# Nanobody variants against Sulfoacidibacillus holo-[acyl-carrier-protein] synthase

Target, holo-[acyl-carrier-protein] synthase: MVQGVDIVEIARIARLAQRSRFLKRIYTVQELALIEGVNAARRAEILAGRFAAKEAVMKAFGSLLLNFPSNAKRQLAAVDHKARSMGVSFHEIETLSHLSGAPLLRLHGEAEQIARHYKLSRFSVSLSHTREVAIAFVILS

Starting nanobody (numbered sequentially): QVQLVETGGGLVQPGGSLRLSCTASGFTLSKAYVTWYRQAPGKQRELVAVISKKGNYTNYTDSVRGRFTISRDNTKNMVYLQMNSLKPEDTAVYYCNVGDLDSWGQGTQVTVSS

The two are predicted to dock like this:
């Protein structure tokens, strides 16, 4: 079991999300379907929460490098310190909505392969926000 | 309990058209975005198209863009996939999903063969 948490300024994401290249690079088409027809404040909250979830997963993968045998840890630490260096992109970390409204975390591509390698098969995410920040907490187990 | 039903599949010649339908019992489709997926034998299930709750946002995987059209009629509780200019590569079982449920319907078979 590994955990990750991230806090993101909503205003930062709101500014970045004005650019369609940023949206297409970071978010999946299903994540972008979530922001249809919502006002600007809600749009920024949704996008910031999903961004924080992507970062939280990246941090959880970073913890795997620290918590595993020293030989493997030294080898990875000499080359990579972050999941992004392991070939994971933000598109591979997807937070969708269950019909109940609860967030659903899915991993794809290299993120999925990393999880499978470390025998992680259950992915949980919790999202919250204030007016100013979004937070995501993930458990991979 | 939400149950998804896909219909409209069949055997069609290359270049032909089919219209798939997705409906749900126990759930109002207008409350969720809907995604069409497909799965060919021996391959992973892949995203084909997505439509937002109100239908103002749609998107497609590159291999079907310009040939397939996802739409919804919320008054009929229906989502559709219009498939034009079908190719043998489109042969698969097609599934719809709402709000990314963990459960899937039986799907509808589309076979494109001469």
């Amino acid at each position: 079991m590994v955990q990750g948490v991230d806090i993101v300024e909503i205003a930062r994401i709101a500014r970045l999300a004005q650019r369609s290249r940023f949206l297409k690079r970071i978010y999946t088409v299903q994540e972008l379907a979530l922001i249809e027809g919502v006002n600007a404040a809600r749009r920024a909250e949704i996008l910031a929460g999903r961004f924080a979830a992507k970062e939280a997963v990246m941090k959880a993968f970073g913890s795997l490098l620290l918590n595993f045998p020293s030989n493997a840890k030294r080898q990875l630490a000499a080359v990579d310190h972050k999941a992004r260096s392991m070939g994971v992109s933000f598109h591979e970390i997807e937070t969708l909505s269950h019909l109940s409204g609860a967030p659903l975390l899915r991993l794809h591509g290299e993120a999925e392969q990393i999880a499978r390698h470390y025998k992680l098969s259950r992915f949980s995410v919790s999202l919250s926000h204030t007016r100013e920040v979004a937070i995501a907490f993930v458990i991979l187990s | 309990q939400v149950q998804l039903v896909e219909t409209g599949g069949g055997l069609v010649q290359p270049g032909g058209s089919l219209r798939l339908s997705c409906t749900a019992s126990g759930f109002t489709l207008s409350k969720a975005y809907v995604t069409w997926y497909r799965q060919a034998p021996g391959k992973q299930r892949e995203l084909v198209a997505v439509i937002s709750k109100k239908g103002n946002y749609t998107n497609y995987t590159d291999s079907v863009r310009g040939r397939f059209t996802i739409s919804r009629d919320n008054t009929k509780n229906m989502v559709y996939l219009q498939m034009n200019s079908l190719k043998p590569e489109d042969t698969a079982v097609y599934y719809c999903n709402v709000g990314d449920l963990d459960s899937w319907g039986q799907g509808t078979q589309v076979t494109v063969s001469s």

All structures and binding effects here were computed, and none was measured.

1. Under V50I with G55K, predicted affinity fell steeply from that of the starting design, the first template. In CDR2, V50 had rested against target V29, while G55 only grazed target E36. The mutant could not be placed reliably. Isoleucine may have crowded V29, but the two swaps were not separated.

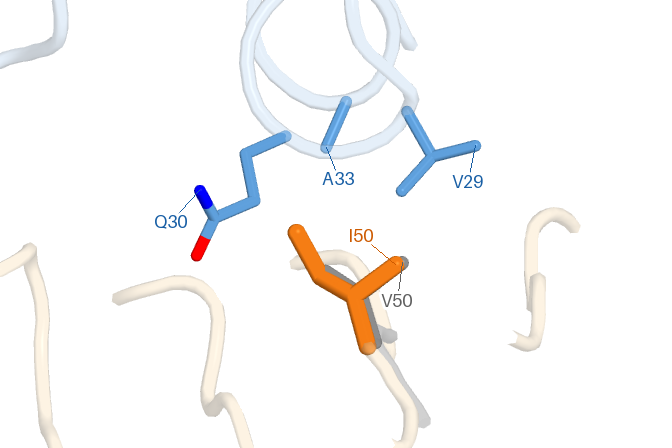
V50I beside target V29, Q30 and A33, with the old side chain gray, the new one orange and target residues blue. Here and below, any dashes link polar atoms that lie close in one sampled model; the text follows the consensus of the predictions, so the two can differ.

2. The short version for D100P: likely worse binding. This CDR3 aspartate had only brushed target L104 and R106, and the proline mutant had no dependable pose. Such slight contacts did not explain the loss, though proline may have constrained this template's loop unfavorably.

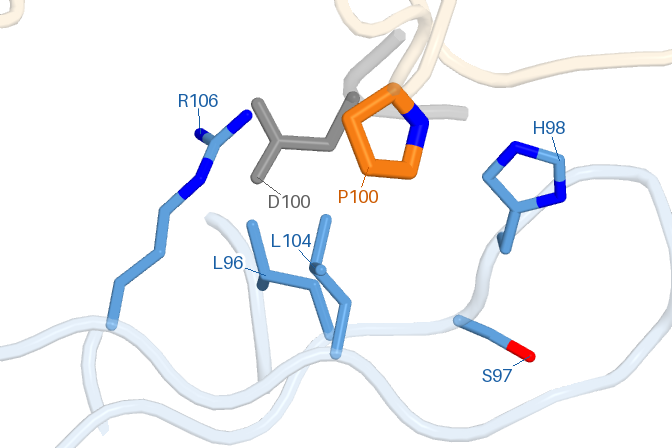
D100P with target L96, H98, L104 and R106.

3. Summary for G55R with D100G: a neutral change in predicted binding, so the template stayed. R55 grazed target E36 as glycine had, forming no salt bridge. G100 gained a backbone hydrogen bond to target R106, while binder Y33 lost its packing on target A33, and binder V98 its packing on target L99. Gain and losses may have canceled.

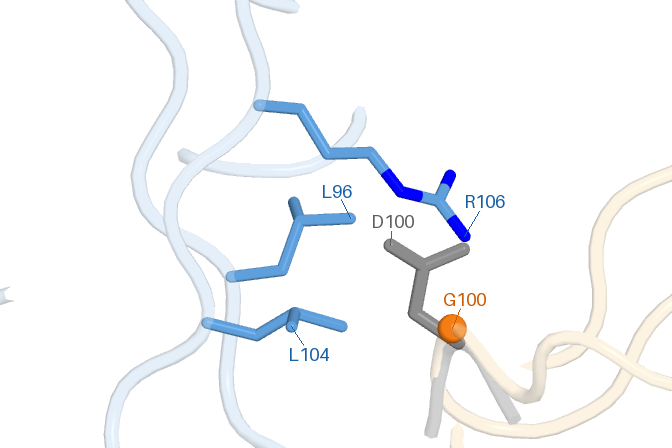
D100G with target L96, L104 and R106.

4. Y57R with D100T made predicted binding much weaker, with no reliable pose. Y57 in CDR2 had lain against helical target residues L32 and A33, a nonpolar patch that would suit a ring better than a charge. That made Y57R the likelier cause, although D100T, at the edge of target L104 and R106, could have contributed.

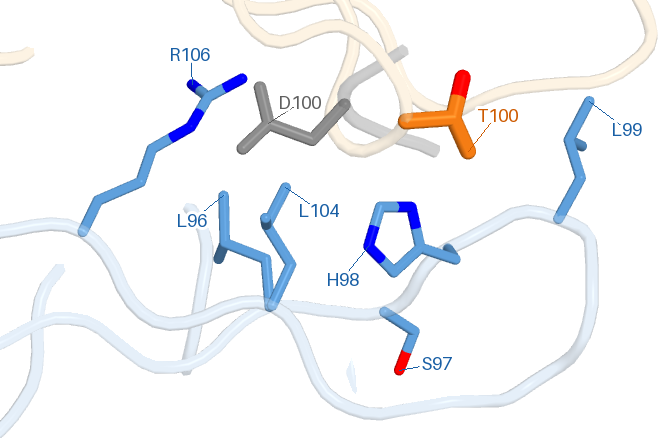
D100T with target L96, H98, L104 and R106.

5. For the T35R variant, the computed strength of binding shrank sharply. T35 in CDR1 had both packed against target Q30 and hydrogen-bonded to it. With arginine, the model found no convincing complex, probably because the long, charged chain did not fit where a short hydroxyl-bearing one had.

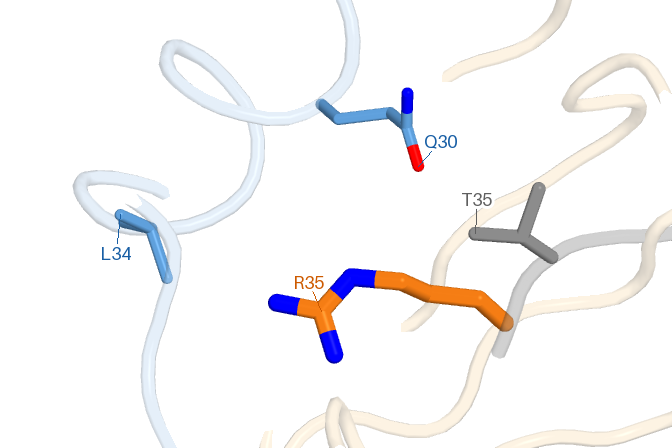
T35R with target Q30 and L34.

6. Model output for Y33N with S52A: impaired binding to the target. Y33 in CDR1 had covered target A33 and L34, and S52 in CDR2 had touched and hydrogen-bonded to target E36. The mutant's placement was uncertain. Alanine lacks serine's hydroxyl, a plausible cost beside a carboxylate, but neither swap was tested alone.

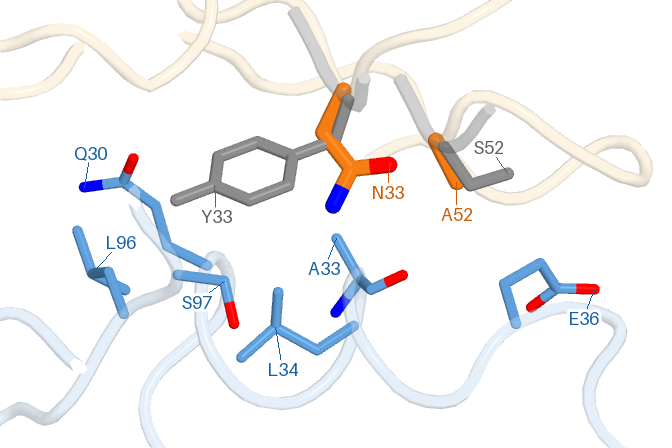
Y33N and S52A with target Q30, A33, L34 and E36.

7. Under F27W with Y57L, predicted affinity dropped a long way, and no trustworthy pose emerged. F27 in CDR1 had packed on target L99, and Y57 on target L32 and A33. Both swaps kept hydrophobic character, suggesting that shape mattered at one site or both.

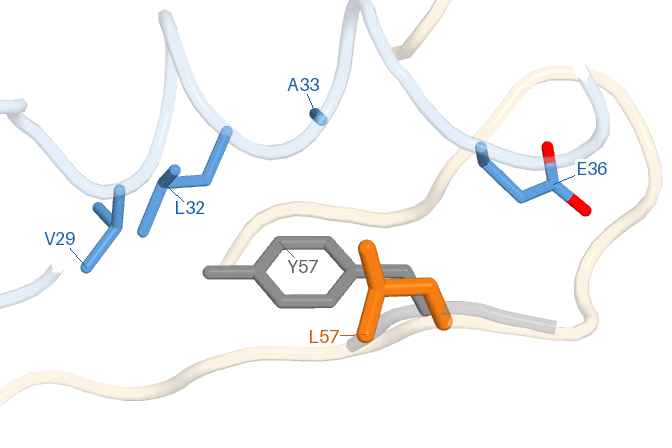
Y57L, overlaid on the earlier design's pose, with target V29, L32, A33 and E36.

8. The short version for N56G: likely better binding. In CDR2, N56 had packed against target E36 and hydrogen-bonded to it through both side chain and backbone. Glycine kept only the backbone bond, while binder S52 gained contact with target A33. Glycine's flexibility may have let the loop settle closer to the helix. This mutant became the template.

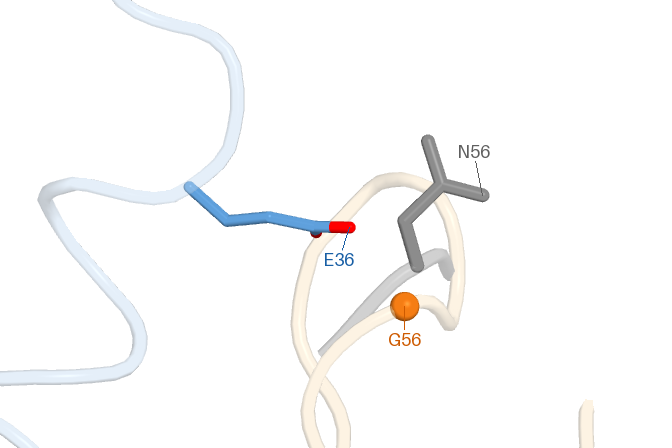
N56G with target E36.

9. Summary for N59L with V98I: a large predicted setback. N59 in CDR2 had leaned on target V29, and V98 in CDR3 barely reached target L99 in this template. The mutant had no dependable pose. Greater hydrophobicity did not help even beside nonpolar partners, perhaps because the new shapes fitted poorly.

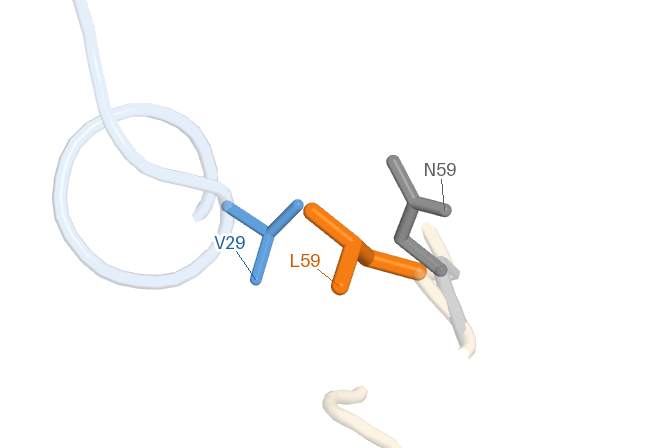
N59L, overlaid on the earlier design's pose, with target V29.

10. S52R with Y57F made modeled binding far weaker and left the pose unresolved. S52 had sat against target A33 and E36, hydrogen-bonding to the latter. Arginine offered a complementary charge but was probably too bulky there. Y57F kept the ring that had met target L32 and A33, and the cost of losing its hydroxyl was not isolated.

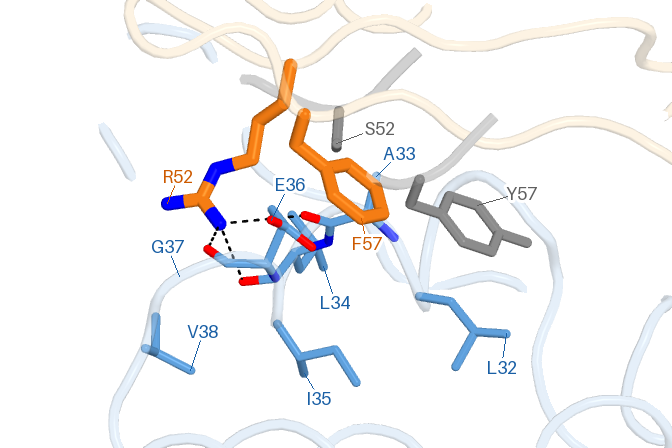
S52R and Y57F with target L32, A33 and E36.

11. For the D100P variant, now made on the N56G template, the predicted strength of binding persisted. Here D100 had packed on target L96 and formed a salt bridge with target R106. Proline gave up the bridge but touched both L96 and L104 of the target, perhaps an even trade. The contrast with mutant 2 suggested that its effect depended on the template. The swap was not kept.

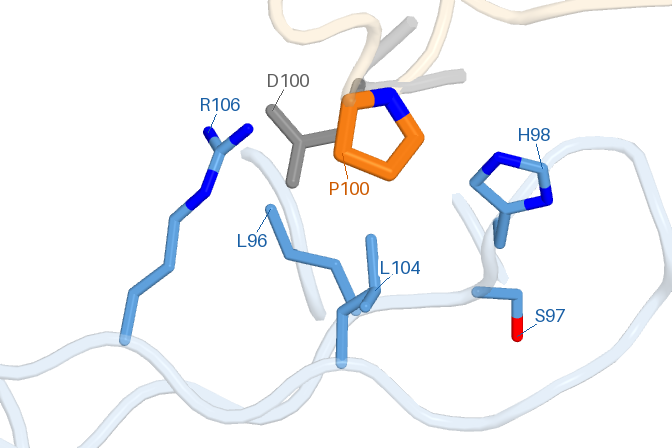
D100P with target L96, L104 and R106.

12. Model output for Y33A with D102Y: improved binding to the target. Binder Y33 had packed on target Q30, A33 and L34, whereas the new alanine barely reached target A33. CDR3 position 102 made no steady contact before or after. The contacts did not explain the gain, but the ring at 33 was evidently dispensable in this combination. Both swaps entered the template.

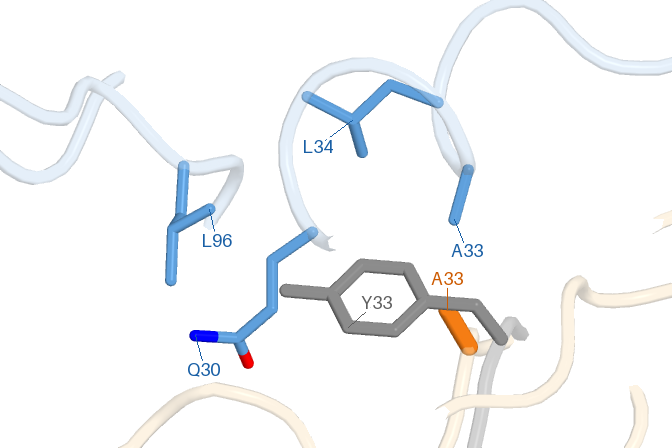
Y33A with target Q30, A33 and L34.

13. Under K54T with L101S, predicted affinity went up. K54 in CDR2 had no steady contact in this template, while threonine packed against target E36 and hydrogen-bonded to it. In CDR3, L101 had touched target R106, and serine let go. Elsewhere, framework Y37 gained a hydrogen bond to target R106, and binder V50 reached target Q30. A short hydroxyl donor plausibly suited E36, though the credit could not be divided. Both swaps were carried forward.

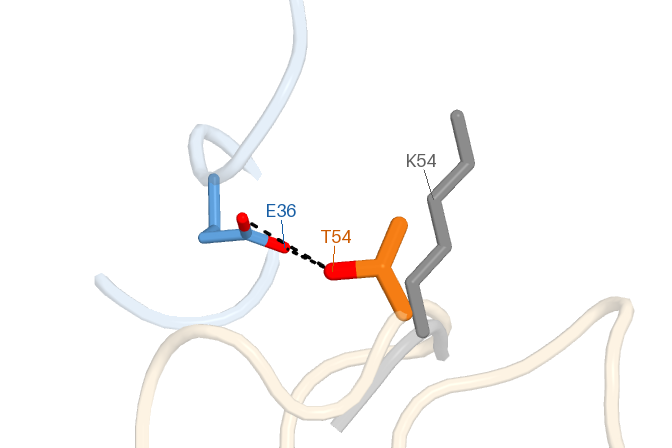
K54T with target E36.

14. The short version for V50L with Y57D: likely much worse binding. V50 had nestled against target V29 and Q30, and Y57 against target L32, A33 and E36. No reliable complex was found. Aspartate removed the ring and would put a negative charge near E36, while leucine may have overfilled the valine's space.

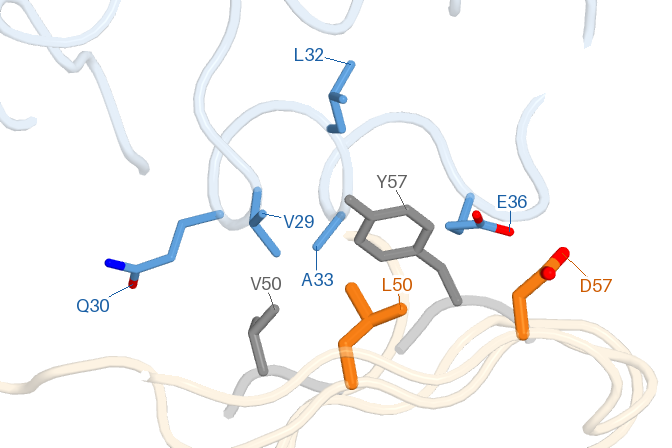
V50L and Y57D with target V29, Q30, L32, A33 and E36.

15. Summary for V50H with N59V: a major computed setback, with no credible pose. Both original side chains had touched target V29, and V50 also target Q30. Histidine's larger, polar ring may have fitted badly, and valine's branching may have disturbed the contact at 59.

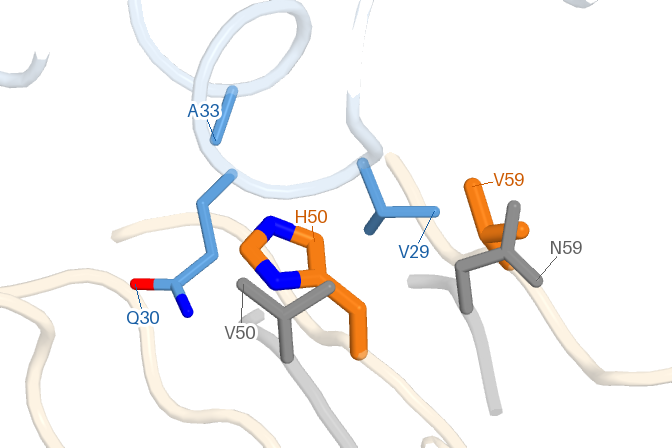
V50H and N59V with target V29, Q30 and A33.

The best design was mutant 13, carrying Y33A, K54T, N56G, L101S and D102Y. It had a confidently modeled interface and far better predicted binding than the start.

Final nanobody: QVQLVETGGGLVQPGGSLRLSCTASGFTLSKAAVTWYRQAPGKQRELVAVISKTGGYTNYTDSVRGRFTISRDNTKNMVYLQMNSLKPEDTAVYYCNVGDSYSWGQGTQVTVSS

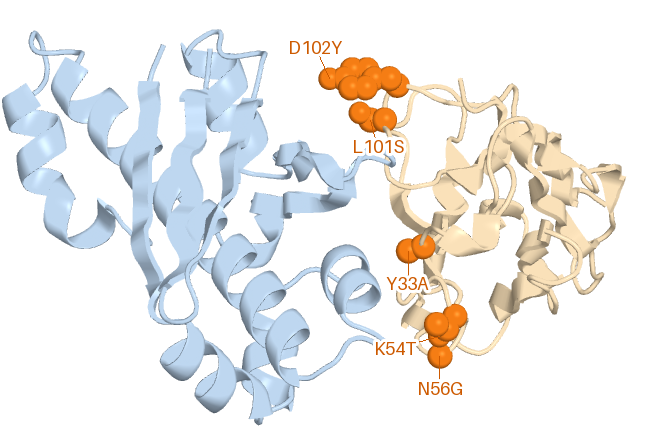
The final complex, with the target pale blue, the binder pale orange and side chains that differ from the start as orange spheres.

The predictions favored a close fit along the target helix from V29 to A33. Binder T35 and Y37 offered hydroxyls to target Q30, binder L47, V50 and N59 packed around target V29, and binder Y57 covered target L32 and A33. Target E36 was best served by small hydrogen-bond donors, binder S52 and T54, with glycine nearby at 56. At a second patch, nonpolar binder V2, F27 and V98 met target L99, binder Y37 bonded to target R106, and binder D100 touched target H98. Position 100 tolerated some changes, and 33 did not need a ring.

The predictions argued against arginine at binder position 35 and, less directly, against bulk at 50 or 52 and replacement of Y57 or N59. Those last four positions were only changed in paired swaps, so their individual roles remained inferences.